The surface covered by this nanobody lay mostly near the C-terminal end of its target, an Imm11 family protein from Lachnospiraceae. There, a helix presented a methionine among charged side chains, next to an acidic loop and strands bearing aromatic rings.

Target sequence: MYFIMEEDKRIQNRIRFKDIESNVAYEFEDNELSQIQDISVLFMKGNCDSVYPDVIETPVFMVSDRLKVLLEPYDSDVFYRRVALNQVEEQKQKMYWLLLTEKIECLDEKTEYYPNGWNKRIVLNRKRIGTRRIFKVKGIMTPKILVHVDVAESIMRRDFDGISFHPVELCQEEW

Starting nanobody: DVQLQASGGGSVQAGGSLRLSCVASQNIDEFYLLGWYRQVPGSQRERVALIGNSNALYAGSVEGRFTISRDNAKNSIYLQMNNLKPEDSAVYYCRADDTKYYWGQGTQVTVSS

Modelled complex:
Amino acid sequence: MYFIMEEDKRIQNRIRFKDIESNVAYEFEDNELSQIQDISVLFMKGNCDSVYPDVIETPVFMVSDRLKVLLEPYDSDVFYRRVALNQVEEQKQKMYWLLLTEKIECLDEKTEYYPNGWNKRIVLNRKRIGTRRIFKVKGIMTPKILVHVDVAESIMRRDFDGISFHPVELCQEEW
Amino acid sequence: DVQLQASGGGSVQAGGSLRLSCVASQNIDEFYLLGWYRQVPGSQRERVALIGNSNALYAGSVEGRFTISRDNAKNSIYLQMNNLKPEDSAVYYCRADDTKYYWGQGTQVTVSS
């Protein structure tokens, strides 16, 4: 079983990015690994009660330092680039990590789209995933991190905050 | 020596609702993970829903229809099952995890078309 790992959208008083523009988010999502290396600090806006979730989806998918430590052993093809989140008002810095991996061509032909091109029904081909436990899917409109159930259960056994999991349909490929 | 008592099963027509309850013999804060599983005779138990401290996970066949929750004060976990389908018919077991796995006795859910 595989799940989309997302930021929990129910979080109240979530920490906000200062002066974030859509261009920054676009550059993160579409850029090669080397271009992402130029971004090591992001500035935050909030107060002493602001919540730092363990998964941040915008402007780019990031995981907390505690979560990175848990995830790192699972796949050698997944890379982590440090980003400091600086909260100006509280003079605080939090360490987060960009999760960088190649997008996998694992969409099954049964995947359905709305007329506007957004995914209606995501179906993955189990064989094309292989032994991966953490990966990205090529050909979906929103960048998503997929995790194996073993990874999801490992996360859930600990006190992580602000993470949600959504199941993804698998198609068994016949030979 | 943890004991889990599952209840709330029964018979219901397709489209109906049921709420399962599972009461633990000790404080459920002591467990790392809690969940509901189901089994049809002749098949393996399958994962239905899991709940940690702040997150939940659902099987694709039940997402959007079922909701897992916990009440630490009552040492209980619940499974709210809405829009039930005949394929949801099974024995439902609660499980609590720490260094061991602890299973409830199960409660039968039967959904008629």

All structures here were modeled, so every effect on binding is a prediction rather than a measurement. Residues are numbered sequentially along each chain, not by an antibody scheme. Each round made one swap in the working design, the best nanobody so far, and was judged against it.

## Round 1: p.Asp97Ser

In CDR3, p.Asp97Ser was predicted to impair binding severely. Asp97 had rested against the target's Arg157 and formed a salt bridge with it. With serine, the nanobody could not be placed reliably, probably because a short, neutral side chain cannot replace that charge pairing.

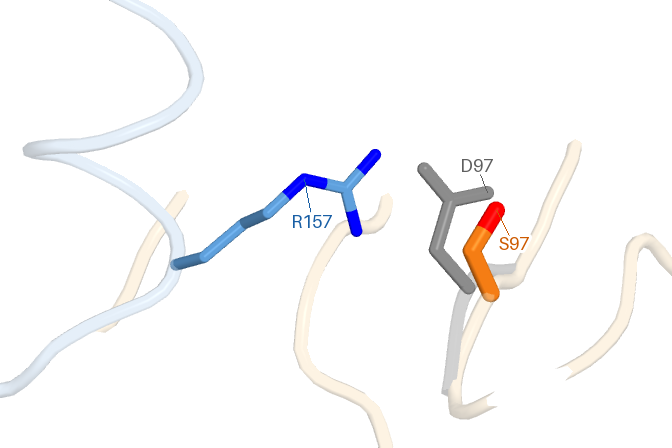
The p.Asp97Ser variant laid onto the earlier pose near target Arg157, with the old side chain gray, the new one orange and the target's residues blue. The close-ups each come from a single predicted structure, whose polar contacts are dashed; the description keeps to bonds found in a majority of the models.

## Round 2: p.Leu57Ile

The CDR2 swap p.Leu57Ile was predicted to greatly impair binding. Leu57 had nestled against the target's hydrophobic Phe3, Met156 and Phe165, whereas isoleucine gave no dependable complex. Isoleucine is just as greasy but branches closer to the backbone, which suggested that shape mattered here.

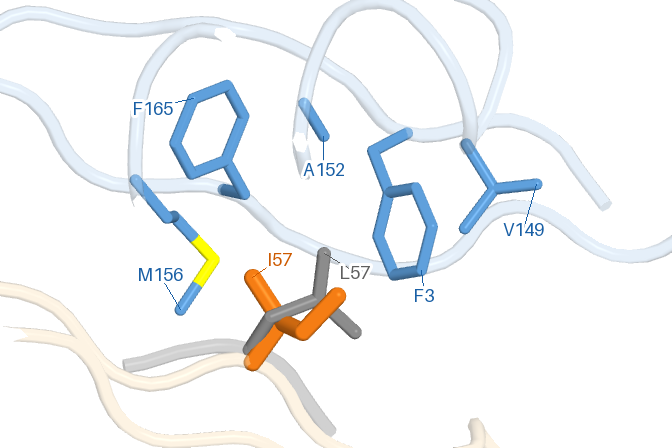
The p.Leu57Ile swap with target Phe3, Met156 and Phe165.

## Round 3: p.Asn55Tyr

Binding was predicted to be badly impaired by p.Asn55Tyr in CDR2. Asn55 had only grazed the target's Met156, Phe160, Ile163 and Phe165, yet tyrosine left the nanobody's position uncertain. A large ring may have been hard to accommodate there.

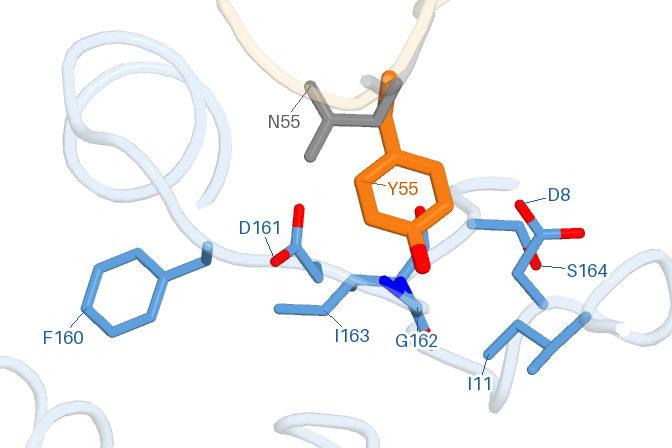
The p.Asn55Tyr variant laid onto the earlier pose, near target Phe160, Asp161 and Ile163.

## Round 4: p.Gly52Tyr

For p.Gly52Tyr, also in CDR2, the prediction was sharply impaired binding. Gly52 had sat just within reach of the target's Met156, and no convincing arrangement emerged with tyrosine. Glycine's lack of a side chain may have let the loop approach the helix.

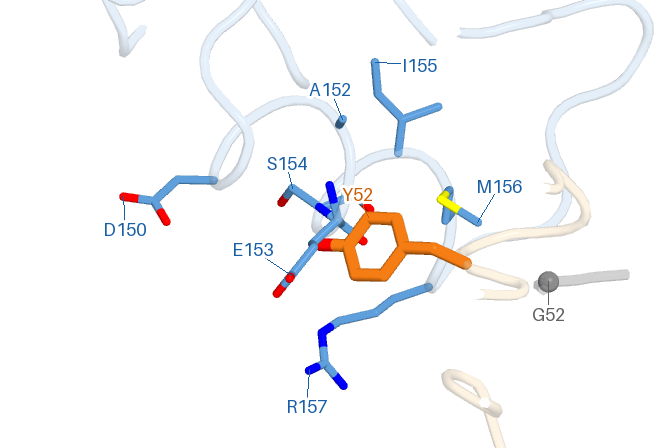
The p.Gly52Tyr variant overlaid on the earlier pose, beside target Glu153, Met156 and Arg157.

## Round 5: p.Ser54Lys

The CDR2 swap p.Ser54Lys was predicted to improve binding, and it entered the working design. Serine had hydrogen-bonded to the backbone of the target's Phe160. Lysine instead formed salt bridges with the flanking Asp159 and Asp161 and lay against the latter. Matching this acidic loop with a positive charge apparently outweighed losses elsewhere, as the nanobody's Tyr32 and Asp97 stopped pressing against target Arg157, though the Asp97 salt bridge remained.

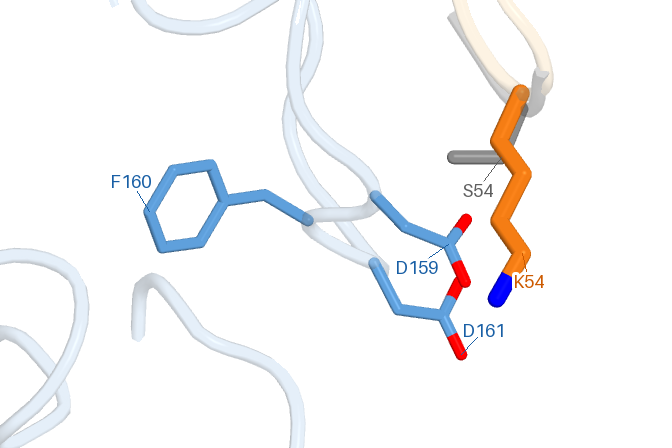
The p.Ser54Lys swap with target Asp159, Phe160 and Asp161.

## Round 6: p.Leu57Val

With p.Leu57Val in CDR2, binding was predicted to be heavily impaired. The nanobody adopted a different pose, in which valine met the target's Ser22 and Tyr26 instead of Phe3, Met156 and Phe165. Like isoleucine, valine branches early, and it probably could not reproduce leucine's fit.

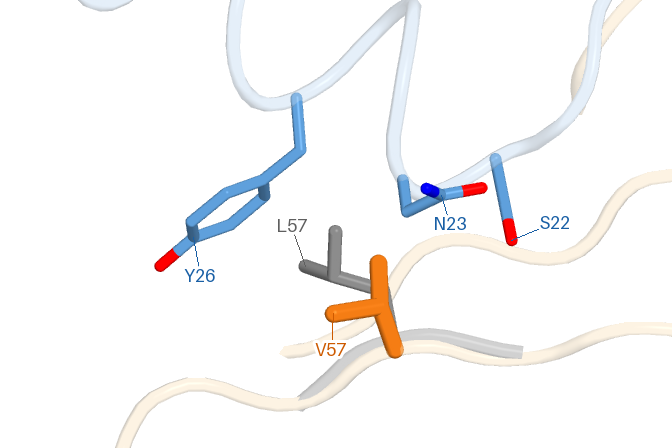
The p.Leu57Val swap near target Ser22, Asn23 and Tyr26, with the old binder laid onto the new pose.

## Round 7: p.Lys54Asp

Reversing a CDR2 charge with p.Lys54Asp was predicted to impair binding drastically. Lysine had paired with the target's Asp159 and Asp161, while aspartate yielded no trustworthy placement. Repulsion from the acidic loop was the likely cause, consistent with lysine faring best here and neutral serine falling in between.

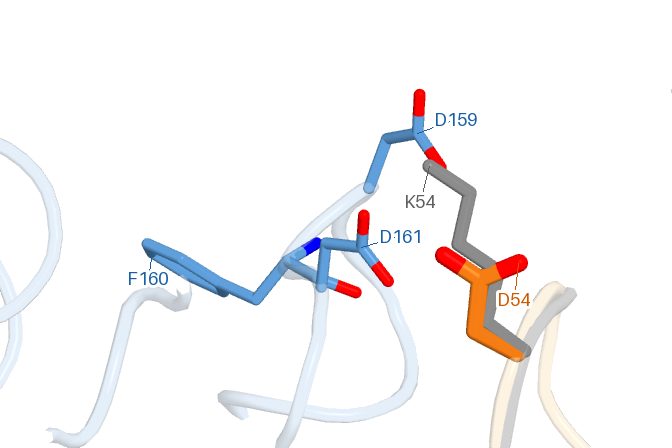
The p.Lys54Asp variant laid onto the earlier pose, with target Asp159, Phe160 and Asp161.

## Round 8: p.Tyr32Gln

In CDR1, p.Tyr32Gln was predicted to improve binding and was carried forward. Tyr32 had no consistent contact by this stage, whereas glutamine leaned on the target's Arg157. The nanobody's Asp97 also settled back against that arginine, although its Asn53 lost a hydrogen bond to target Asp159. A closer fit around Arg157 plausibly explained the gain.

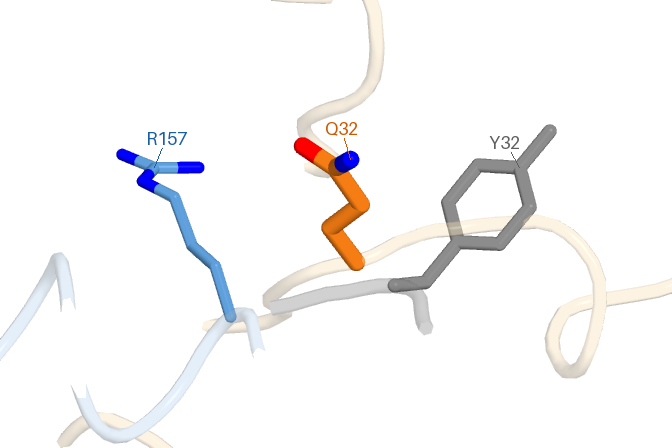
The p.Tyr32Gln swap beside target Arg157.

## Round 9: p.Ala56Thr

Improved binding was predicted for p.Ala56Thr in CDR2, so it joined the working design. Alanine had brushed the target's Met156, and threonine brushed Phe165 as well. Nearby, the nanobody's Lys54 came to rest against target Phe160. Threonine's own light contacts explained little, so the benefit may have come from a subtle adjustment of CDR2.

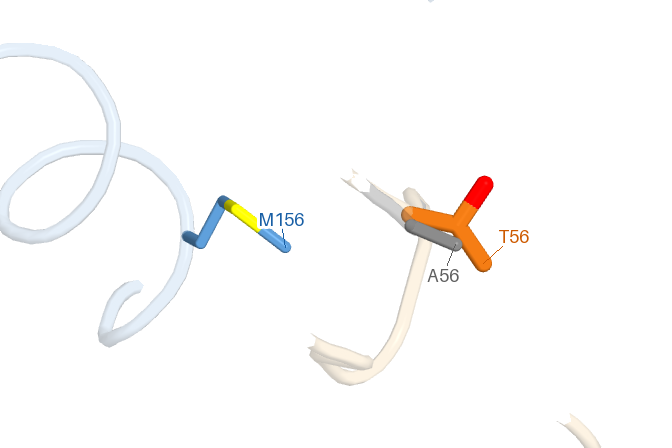
The p.Ala56Thr swap beside target Met156.

## Round 10: p.Asn55Phe

The CDR2 swap p.Asn55Phe was predicted to impair binding. Asn55 by now lay against the target's Met156, but phenylalanine met Glu21, Ser22 and Ala25 in a different pose. Together with the tyrosine result, this suggested that the original site suited a small polar residue better than an aromatic one.

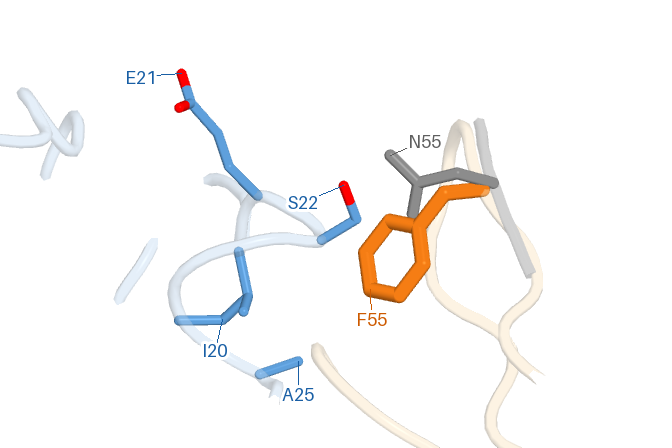
The p.Asn55Phe swap near target Glu21, Ser22 and Ala25, with the old binder laid onto the new pose.

## Round 11: p.Asp97Leu

In CDR3, p.Asp97Leu was predicted to strongly impair binding. Aspartate's close contact and salt bridge with target Arg157 gave way to an ill-defined complex. Both serine and leucine had now fared poorly here, pointing to the missing negative charge as the shared problem.

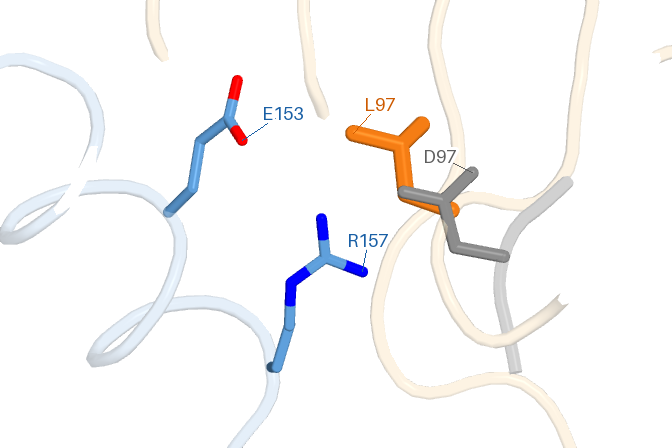
The p.Asp97Leu variant overlaid on the earlier pose, with target Glu153 and Arg157.

## Round 12: p.Gln32Lys

Predicted binding was essentially unchanged by p.Gln32Lys in CDR1, and glutamine stayed. Lysine also lay along the target's Arg157, despite their like charges, while the nanobody's Lys54 lost its contact with target Phe160. Position 32 seemed fairly indifferent to the added charge.

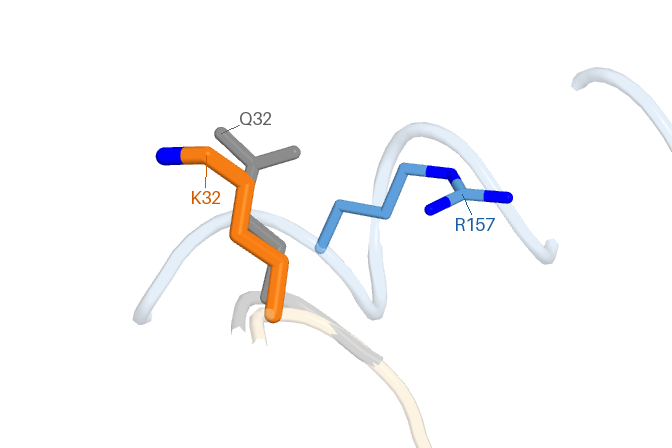
The p.Gln32Lys swap next to target Arg157.

## Round 13: p.Gly52Val

The prediction for p.Gly52Val in CDR2 was severely impaired binding. Glycine had lightly touched the target's Met156, and valine left no credible docking arrangement. Since valine is much smaller than tyrosine, the site probably had very little room, or needed a backbone shape that glycine adopts more easily.

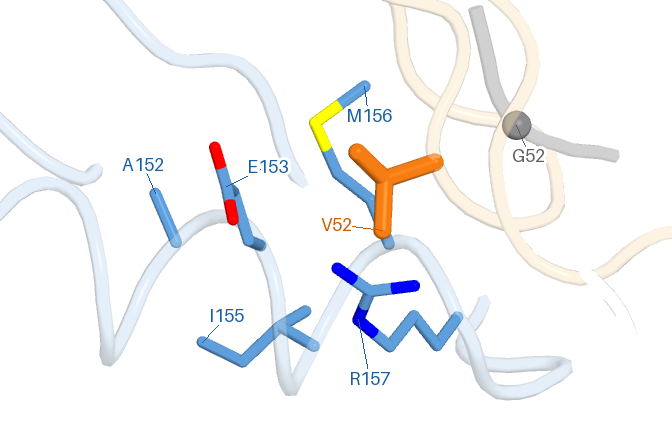
The p.Gly52Val variant laid onto the earlier pose, near target Ala152, Glu153 and Met156.

## Round 14: p.Leu33Lys

The CDR1 swap p.Leu33Lys was predicted to impair binding by a wide margin. Leu33 had lain across Glu153, Met156 and Arg157 on the target helix, and with lysine the binding position became unclear. Burying a charge beside methionine and arginine likely cost more than any attraction to Glu153 could repay.

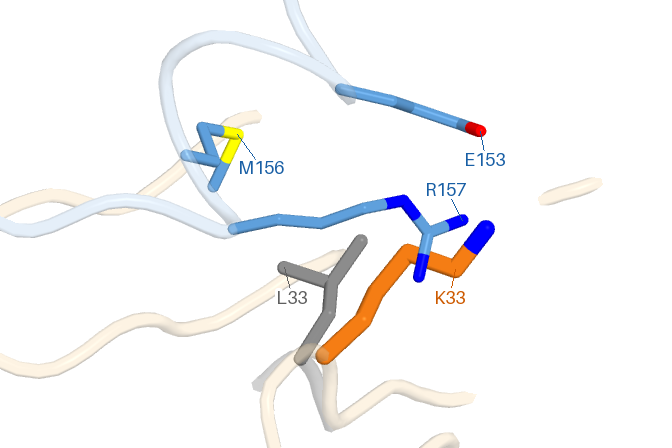
The p.Leu33Lys variant overlaid on the earlier pose, with target Glu153, Met156 and Arg157.

## Round 15: p.Gln32Phe

In CDR1, p.Gln32Phe left predicted binding about the same and was not adopted. Phenylalanine kept glutamine's contact with target Arg157, while the nanobody's Lys54 slipped off target Phe160. Quite different side chains could evidently serve here, although the contacts did not reveal why phenylalanine engaged the arginine when the similar tyrosine had stopped doing so.

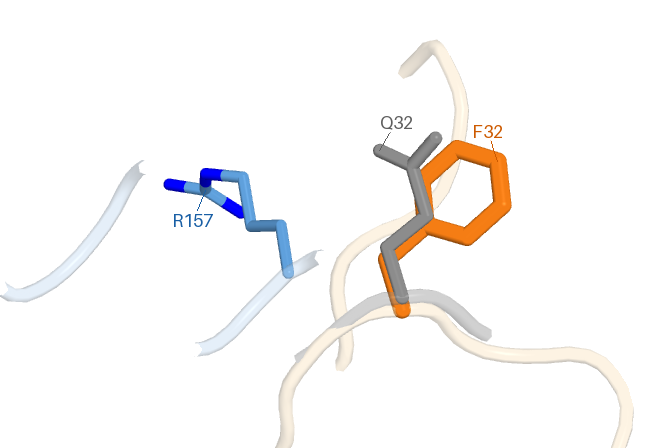
The p.Gln32Phe swap alongside target Arg157.

## Round 16: p.Asp97Glu

Little change in binding was predicted for p.Asp97Glu in CDR3, so aspartate remained. Glutamate preserved both the close contact and the salt bridge with target Arg157, supporting the idea that charge mattered more than length. The nanobody's Leu57 lost touch with target Phe165, but its Arg95 no longer sat near the like-charged Arg157, and these effects may have canceled out.

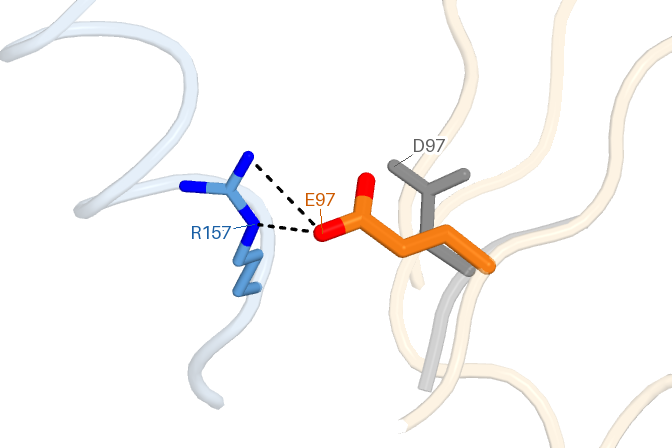
The p.Asp97Glu swap with target Arg157.

## What this target wanted

The best design overall carried p.Tyr32Gln/p.Ser54Lys/p.Ala56Thr, which together were predicted to improve binding greatly over the start. Its interface was modeled with confidence.

Final nanobody: DVQLQASGGGSVQAGGSLRLSCVASQNIDEFQLLGWYRQVPGSQRERVALIGNKNTLYAGSVEGRFTISRDNAKNSIYLQMNNLKPEDSAVYYCRADDTKYYWGQGTQVTVSS

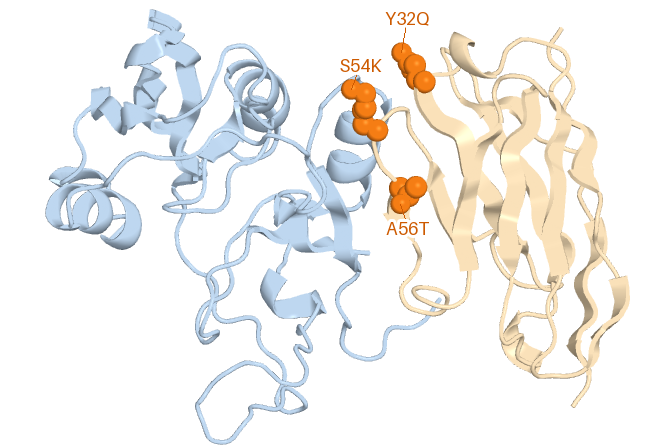
The whole final complex, with the target pale blue, the binder pale orange and the side chains of p.Tyr32Gln/p.Ser54Lys/p.Ala56Thr as orange spheres.

The predictions favored a hydrophobic center around the target's Met156, supplied by the nanobody's Leu33, Leu50 and Leu57, with Leu57 also reaching target Phe3 and Phe165. Close by in CDR2, they preferred glycine at 52, asparagine over aromatic rings at 55, and threonine over alanine at 56.

Around that center, they favored complementary charges: lysine at binder position 54 for the target's Asp159 and Asp161, and aspartate or glutamate at 97 for its Arg157. Binder position 32 could meet that arginine about equally well with glutamine, lysine or phenylalanine. In the framework, Arg47 formed a salt bridge with target Glu153 and Glu63 touched target Pro167, though these residues, like Leu50, were never varied.

The binder changes to avoid, according to the predictions, were early-branching side chains at 57, added bulk at 52 or 55, a positive charge at 33, a negative charge at 54 and loss of the acid at 97.